Researcher: The target is a Uma2 family endonuclease from a Bryobacterales bacterium.

Target sequence: MVMSSTTLVPVEEYLRYSEKPNCEYKDGVVYPKAMPAKFHSIIQSALLMLLRAQGVRPLPELTVRISATKYLVPDVVVASRFPGPYPTEPVQLCCEILSPEDRLVAMLGKCEEYHAWGVPFCWVIDPVKRTAWEYHSGLEPLRVATDLRAGELAVNLEELFSELDSGPI

Starting nanobody sequence: EVQLQESGGGLVQAGGSLRLSCAASGSISSKDDMGWYRQAPGKQREVVAVIDGDGDTFYVDSVKGRFTISRDNAKNTVYLQMNSLKPEDTAVYYCNVDRRGYRGSDEWGKGTLVTVSS

Predicted complex (target, then binder):
């Protein structure tokens, strides 16, 4: 954000804009990411904790450069290494957590872009419906009932989604 | 409340065609995603095709080029045209409406059986 002087933006205008720095880039076009709702943030936080408990170091909201002209921002990534400020080599797992405005067709397509880059495992998680998908390279998308798996990683869905039922809010 | 009624299943010889229809009753939006899933005996329910509120489609590789999903928002109906059917397409086919938004829901039909004989 560049601020040469204070410029006031009406709150309703700000709430409508998804053109903040959290944008994706594909072939010259900048795409705003959906504004995260509470359930998205709860699941993202819980997912990071559950994955870290398994000895990996997941990162949230890390921009990845999947080609010279494509920069995407998976909600959670897992890799053994994260060289540079933005990975240019495929990560191991990309997770997408749906916000209310996201579309399943678009998210499955995003997984295919990760596969083309070389990512072997993708998860898609819907916090509102409490459903989840495995979409792994070379396989068809699978709606899973009990666990999300990626190689030796596993996240139990009941454990993950129970975080939506916890707390004072 | 949304209720889904599938029709168009049946027995067909390999190489044949069927057209599945699914009428939704109740309040659905032209923005909701609609889709077809299938479940063969002893297997998990799998996605076949999805069409979103913008008209964009997704097909699993095993049906690409053979199946076409479409929707008629005036009738609240989603269709699956299944051509060049194979025995491995034999399954119960389920209609799905994925209601998006803050209070979205996942609605399922009761299923319609498709049997493809060799």
């Amino acid at each position: 954000m560049v601020m040469s002087s204070t410029t006031l933006v009406p709150v309703e205008e700000y709430l409508r804009y998804s053109e903040k720095p959290n944008c994706e880039y594909k072939d010259g076009v900048v795409y705003p990411k959906a504004m995260p709702a509470k359930f998205h943030s709860i699941i993202q936080s819980a997912l990071l904790m559950l994955l870290r408990a398994q000895g990996v170091r997941p990162l949230p909201e890390l921009t990845v450069r999947i080609s010279a002209t494509k920069y995407l921002v998976p909600d959670v990534v897992v890799a053994s290494r994260f060289p540079g400020p933005y990975p240019t080599e495929p990560v191991q797992l990309c997770c997408e957590i749906l916000s209310p405005e996201d579309r399943l067709v678009a998210m499955l397509g995003k997984c295919e872009e990760y596969h083309a880059w070389g990512v072997p495992f993708c998860w898609v998680i819907d916090p509102v419906k409490r459903t989840a998908w495995e979409y792994h390279s070379g396989l068809e998308p699978l709606r899973v009932a009990t666990d999300l798996r990626a190689g030796e990683l596993a996240v139990n869905l009941e454990e993950l989604f129970s975080e939506l039922d916890s707390g004072p809010i | 409340e949304v209720q889904l009624q599938e029709s168009g299943g049946g027995l067909v010889q390999a190489g044949g065609s069927l057209r599945l229809s699914c009428a939704a009753s109740g309040s659905i939006s032209s923005k909701d995603d609609m889709g077809w899933y299938r479940q063969a005996p002893g297997k998990q329910r799998e996605v076949v095709a999805v069409i979103d509120g913008d008209g964009d489609t997704f097909y699993v590789d095993s049906v690409k080029g053979r199946f076409t999903i479409s929707r008629d928002n005036a009738k609240n109906t989603v269709y699956l045209q299944m051509n060049s059917l194979k025995p491995e397409d034999t399954a119960v086919y389920y209609c799905n409406v994925d209601r998006r938004g803050y209070r979205g829901s996942d609605e399922w039909g009761k299923g319609t059986l498709v049997t493809v004989s060799s």

Modeller: None of these binders has been made or assayed; all structures and binding effects are predictions.

Researcher: Numbering sequentially along each chain, what does G104A in the binder's CDR3 do?

Modeller: It is predicted to weaken binding greatly. Glycine only grazes target V128 and K129, and with alanine the binder cannot be placed reliably, so the contacts offer no explanation. The starting design remains the parent sequence.

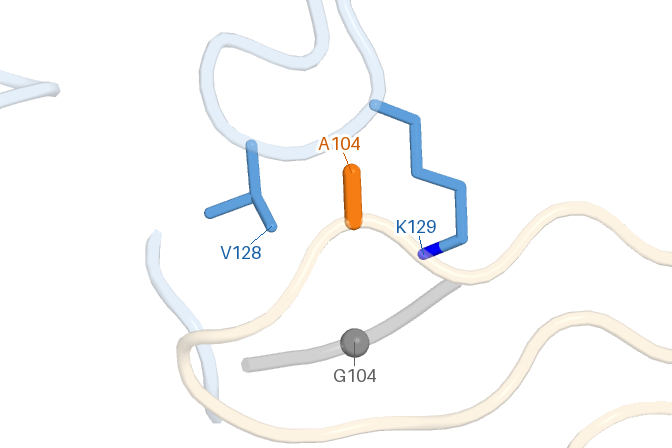
G104A overlaid on the earlier pose near target V128 and K129, with the old side chain gray, the new one orange and target residues blue. Only one of the repeated predictions is pictured each time, with dashes for its possible hydrogen bonds; the text goes by what most predictions agree on, which may be fewer bonds.

Researcher: What about D56N/G104A, which adds a CDR2 swap?

Modeller: This variant is a better predicted binder and becomes the parent sequence. A104 rests against target V128 and K129, while position 56 still just brushes target V105. Binder D106 gains a salt bridge to K129, though binder D33 loses its bridge to target R103 and binder R99 its backbone hydrogen bond to K129. The alanine apparently needs N56 alongside it, for reasons the contacts don't reveal.

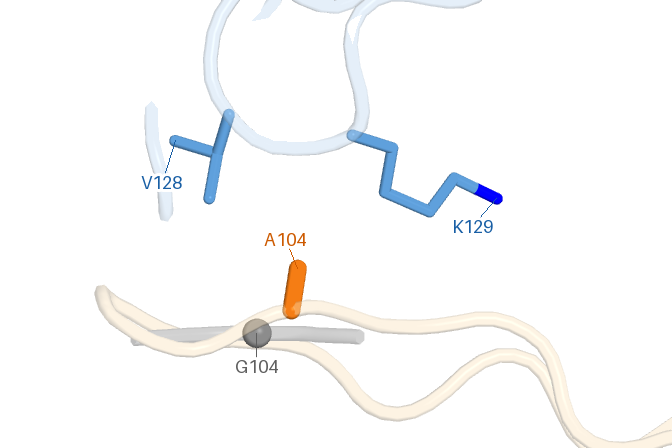
G104A beside target V128 and K129.

Researcher: How does D52L/Y102R, in CDR2 and CDR3, fare?

Modeller: It is far inferior by the score. In the parent sequence, D52 lightly touches target R103 and V105, and Y102 lies against target P100. The variant has no dependable binding mode. Losing an acid near arginine or a ring against proline could each hurt, but the pair doesn't separate them.

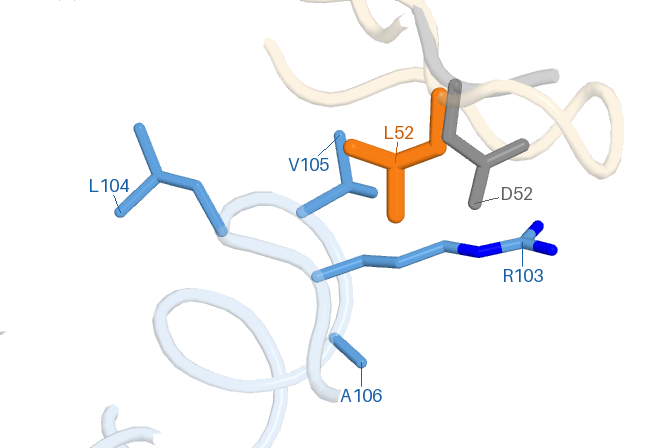
D52L overlaid on the earlier pose, with target R103, L104, V105 and A106.

Researcher: And A104G, restoring the CDR3 glycine while keeping N56?

Modeller: The modelled interaction gets much weaker, so A104 stays. Its packing against target V128 and K129 fades to a light touch. Binder D106 loses its salt bridge to K129, and binder S62 its backbone hydrogen bond to target E140. With N56 present, the methyl group seems to help seat CDR3.

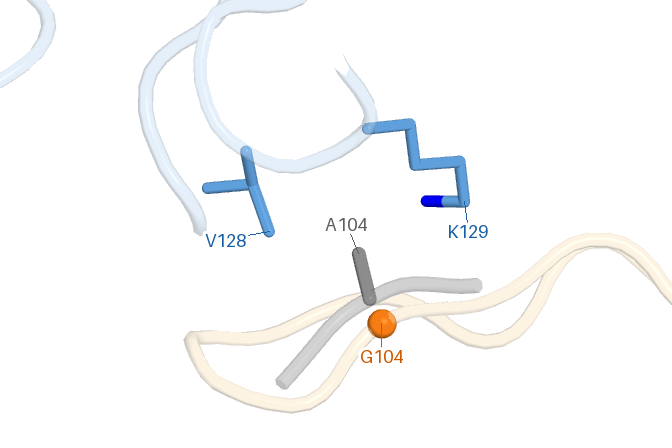
A104G beside target V128 and K129.

Researcher: What happens with D52R/D106N, in CDR2 and CDR3?

Modeller: It is predicted to be strongly deleterious. No trustworthy complex emerges. Binder D106 normally forms salt bridges with target K129 and R143, which asparagine cannot do, and R52 would bring positive charge near target R103. Either swap could be responsible.

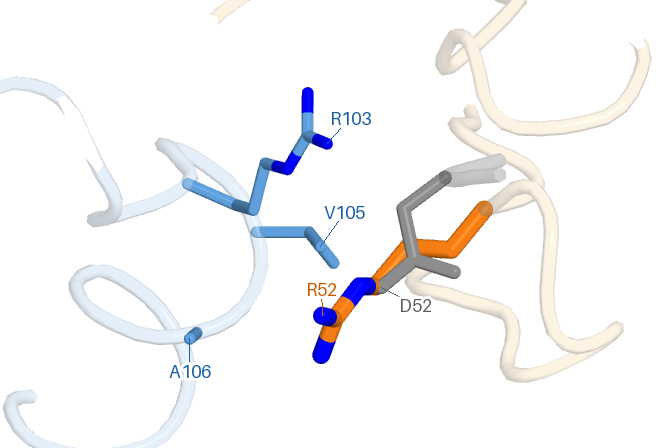
D52R with target R103, V105 and A106.

Researcher: What about Y102D/R103Y, both in the binder's CDR3?

Modeller: That is a poorer predicted binder. Y102's packing against target P100 and binder R103's faint contact with target V128 disappear, and neither replacement holds a steady contact. Binder R99 regains its backbone hydrogen bond to target K129, but packing is lost between binder A104 and V128, binder D106 and K129, and binder F58 and target E112. The loop may sit less snugly.

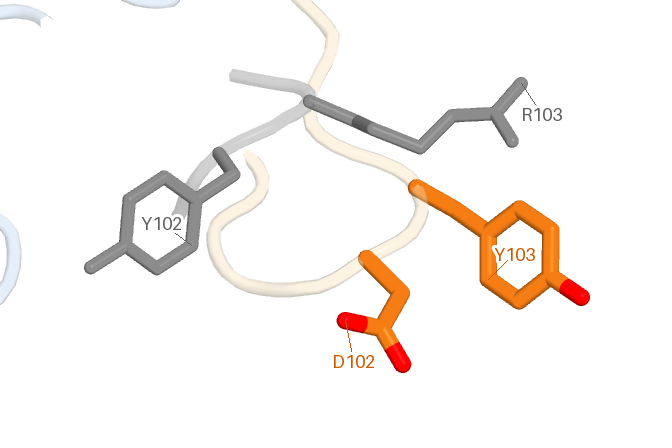
Y102D/R103Y, with the old binder overlaid on the new pose and no target residue near enough to draw.

Researcher: What does D33E do in CDR1?

Modeller: It is predicted to strengthen binding greatly, and joins the parent sequence. Aspartate hardly reaches target R103 and L104. Glutamate lies against both and hydrogen-bonds to the backbone of target L104 and V105, at the start of a helix. The charge is unchanged, so the extra methylene probably supplies the reach to meet backbone NH groups. Binder S30 also gains a backbone hydrogen bond to target R103, while binder F58 loses its packing with V105.

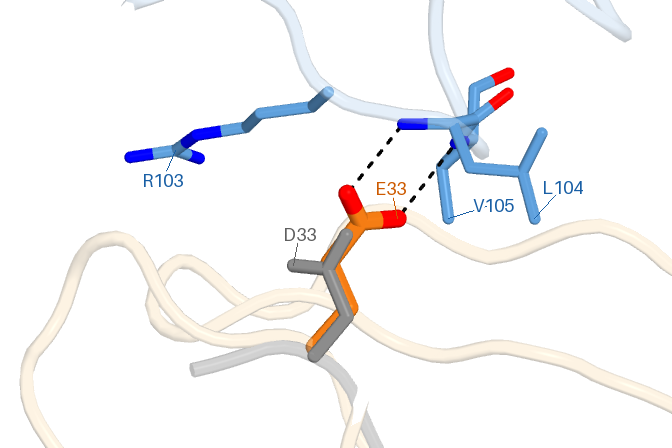
D33E with target R103, L104 and V105.

Researcher: And T57A/F58Y in CDR2?

Modeller: The modelled interaction gets weaker. Position 57 skims target V105 either way. Y58 keeps phenylalanine's contacts with target L108, Y135 and P141, but trades E112 for V105. Binder K64 loses its salt bridge to E112 and binder S30 its bond to target R103, although binder D61 no longer sits near E112's like charge. The added hydroxyl may shift the ring, but T57A could also contribute.

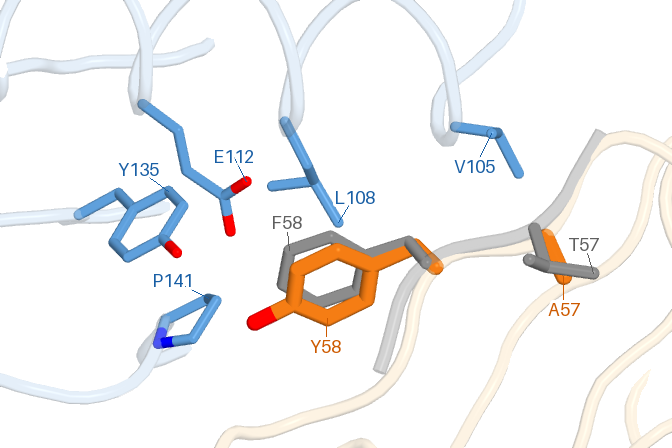
T57A/F58Y with target V105, L108, E112, Y135 and P141.

Researcher: How about D54N, also in CDR2?

Modeller: It is predicted to be neutral, and the parent sequence keeps D54. The aspartate's salt bridge to target R103 gives way to no lasting contact. Binder S30 loses its bond to that arginine, while binder F58 regains target V105. This bridge appears dispensable, perhaps because water competes for it.

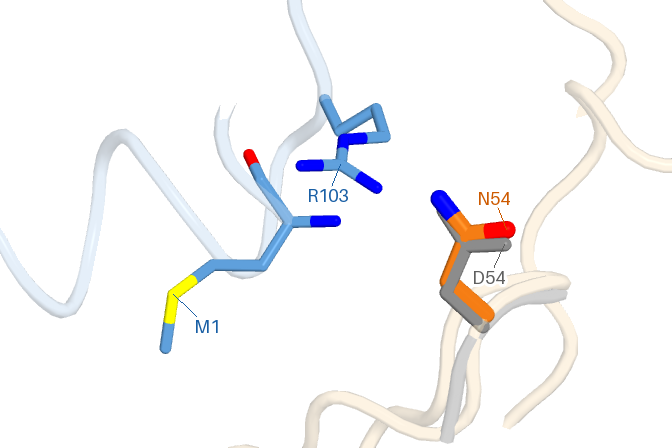
D54N with target M1 and R103.

Researcher: What does Y102G do in CDR3?

Modeller: It is predicted to weaken binding. The tyrosine's contact with target P100 is replaced by a glancing one with target V128. Binder A104 loses its packing with V128, and framework Q44 its hydrogen bond to the backbone of target R143. This single swap suggests that the ring is useful against proline, though glycine's flexibility may also unsettle the loop.

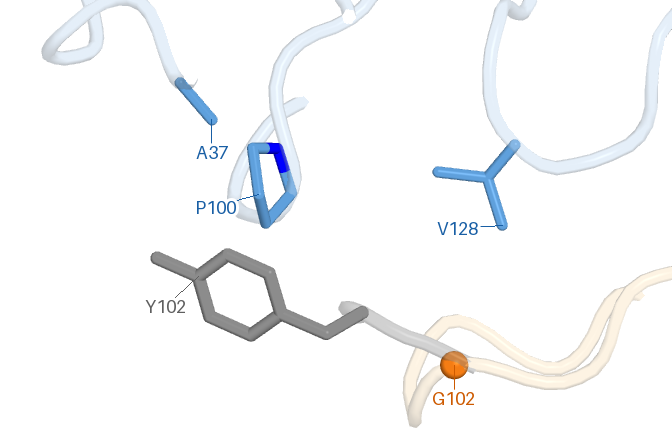
Y102G with target A37, P100 and V128.

Researcher: And E33L/F58I, across CDR1 and CDR2?

Modeller: This is a much poorer predicted binder. Its position on the target is uncertain. Leucine cannot make E33's hydrogen bonds to the target backbone, and isoleucine probably covers target L108, E112, Y135 and P141 less well than F58's ring. Their separate costs are unknown.

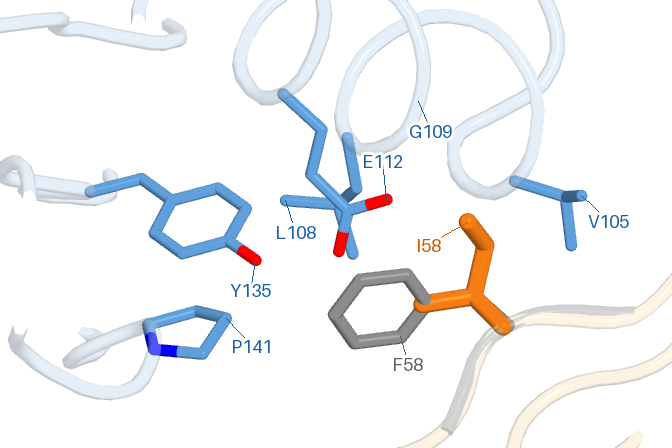
F58I overlaid on the earlier pose, with target V105, L108, G109, E112, Y135 and P141.

Researcher: What about E33R alone?

Modeller: It is predicted to be highly deleterious. No reliable placement remains. Arginine's side chain cannot accept hydrogen bonds from the backbone of target L104 and V105, and would probably be repelled by target R103.

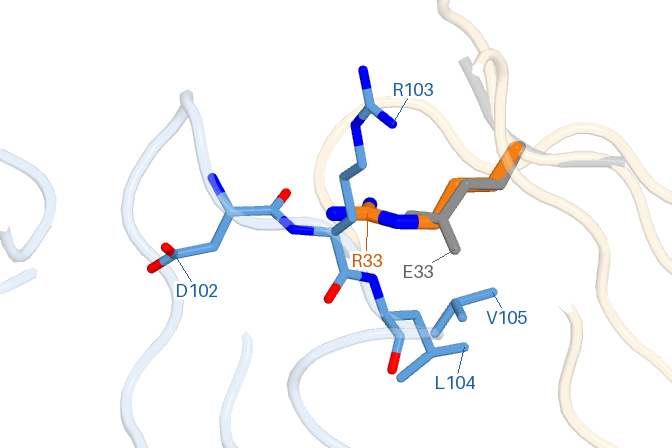
E33R overlaid on the earlier pose, with target D102, R103, L104 and V105.

Researcher: How does S105K in CDR3 compare?

Modeller: It is superior by the score and is carried into the parent sequence. Serine and lysine both make only marginal contact with target K129, and binder S30 loses its backbone hydrogen bond to target R103. The contacts don't explain the gain.

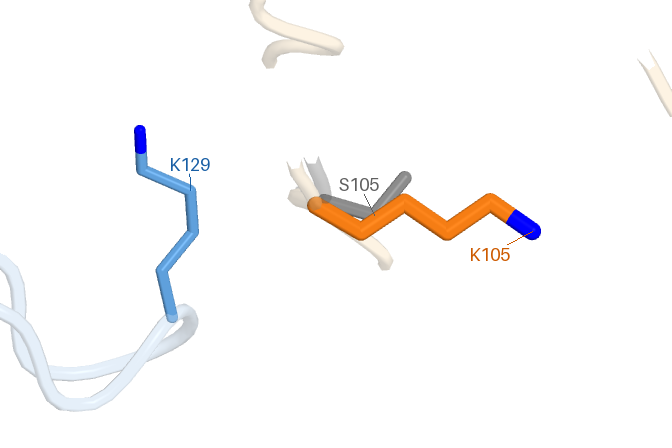
S105K beside target K129.

Researcher: What comes of E33N/D98E, in CDR1 and CDR3?

Modeller: The modelled interaction becomes far weaker. The variant finds no convincing pose. Asparagine is shorter than E33 and uncharged, so it may miss the backbone of target L104 and V105. Binder D98 forms a salt bridge with target K129 close to the acidic target D126, and lengthening it might worsen that repulsion. Neither swap is isolated here.

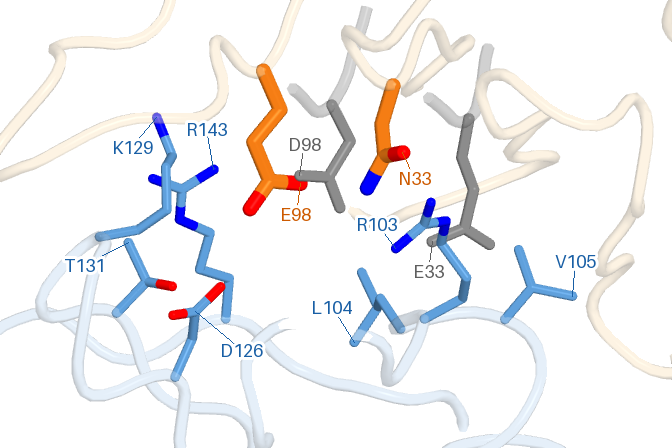
E33N/D98E with target R103, L104, V105, D126, K129, T131 and R143.

Researcher: And S30G/D52S, in CDR1 and CDR2?

Modeller: It is inferior by the score. Position 30 loses its slight contact with target R103. In the current parent sequence, D52 lies against that arginine and forms a salt bridge, whereas S52 merely brushes target V105. Binder E33 and F58 gain packing with V105, apparently too little to compensate. The lost bridge is a plausible cause, though G30 may share the cost.

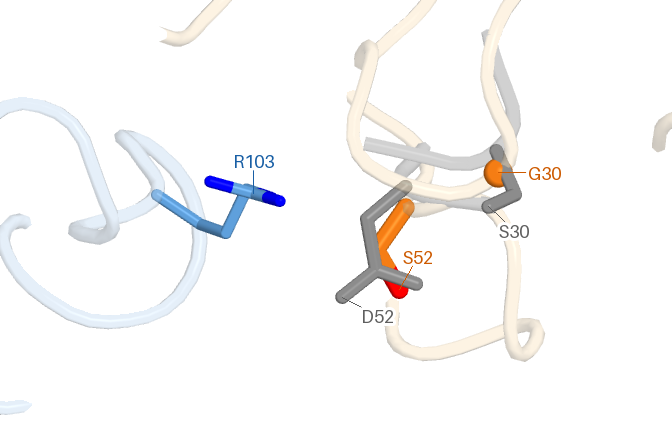
S30G/D52S beside target R103.

Researcher: What does D106Y do in CDR3?

Modeller: It is predicted to weaken binding sharply. Tyrosine lies against target K129, T131 and R143, but gives up aspartate's salt bridges to K129 and R143. Binder R100 gains a hydrogen bond to the backbone of target S99, and binder D98 is relieved of its closeness to target D126. Even so, charge pairing seems to matter more here than broader contact.

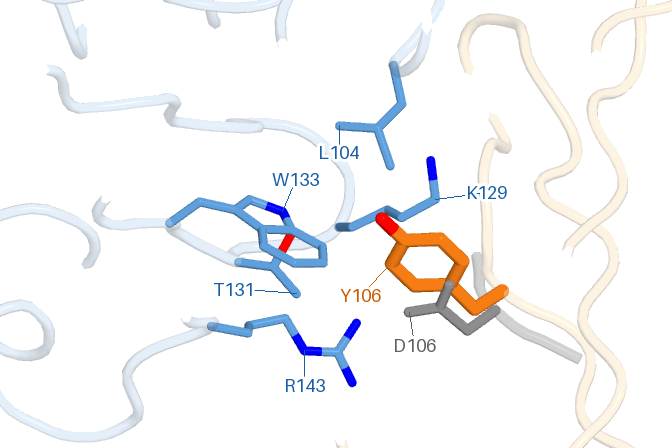
D106Y with target L104, K129, T131, W133 and R143.

Researcher: Which design is best overall?

Modeller: The one carrying D33E/D56N/G104A/S105K. It is a far better predicted binder than the start, with a confidently modelled interface.

Final sequence: EVQLQESGGGLVQAGGSLRLSCAASGSISSKDEMGWYRQAPGKQREVVAVIDGDGNTFYVDSVKGRFTISRDNAKNTVYLQMNSLKPEDTAVYYCNVDRRGYRAKDEWGKGTLVTVSS

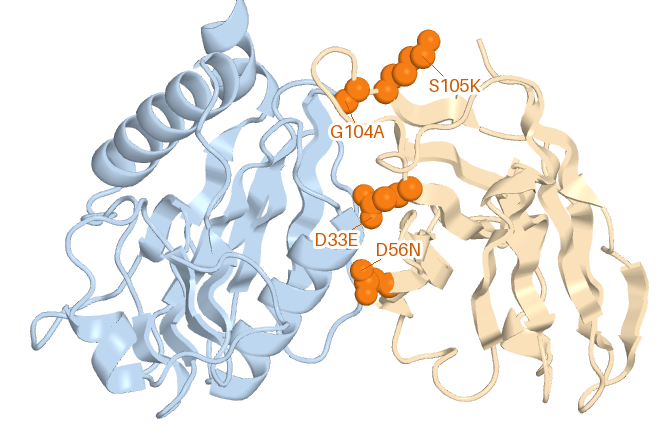
The final complex, with the target pale blue, the binder pale orange and side chains that differ from the start as orange spheres.

Researcher: What does this target want from a binder?

Modeller: The predictions favor well-placed acids. Glutamate at binder position 33 reaches the backbone of target L104 and V105, and aspartate at binder 106 pairs with target K129 and R143. Aspartate at binder 52, facing target R103, also looks useful, although that evidence comes only from double swaps. Binder D54 can give up its charge.

They also favor tyrosine at binder 102 against target P100, and alanine at binder 104 against target V128 and K129, provided N56 accompanies it. Lysine at binder 105 is preferred without a clear structural reason. Double swaps suggest keeping binder F58 against target L108, Y135 and P141. Framework Y37 and V47 cover target W133, but no variant probes them.

The predictions argue against shortening E33 or reversing its charge, trading D106's salt bridges for bulk, removing the ring at binder 102, and separating A104 from N56.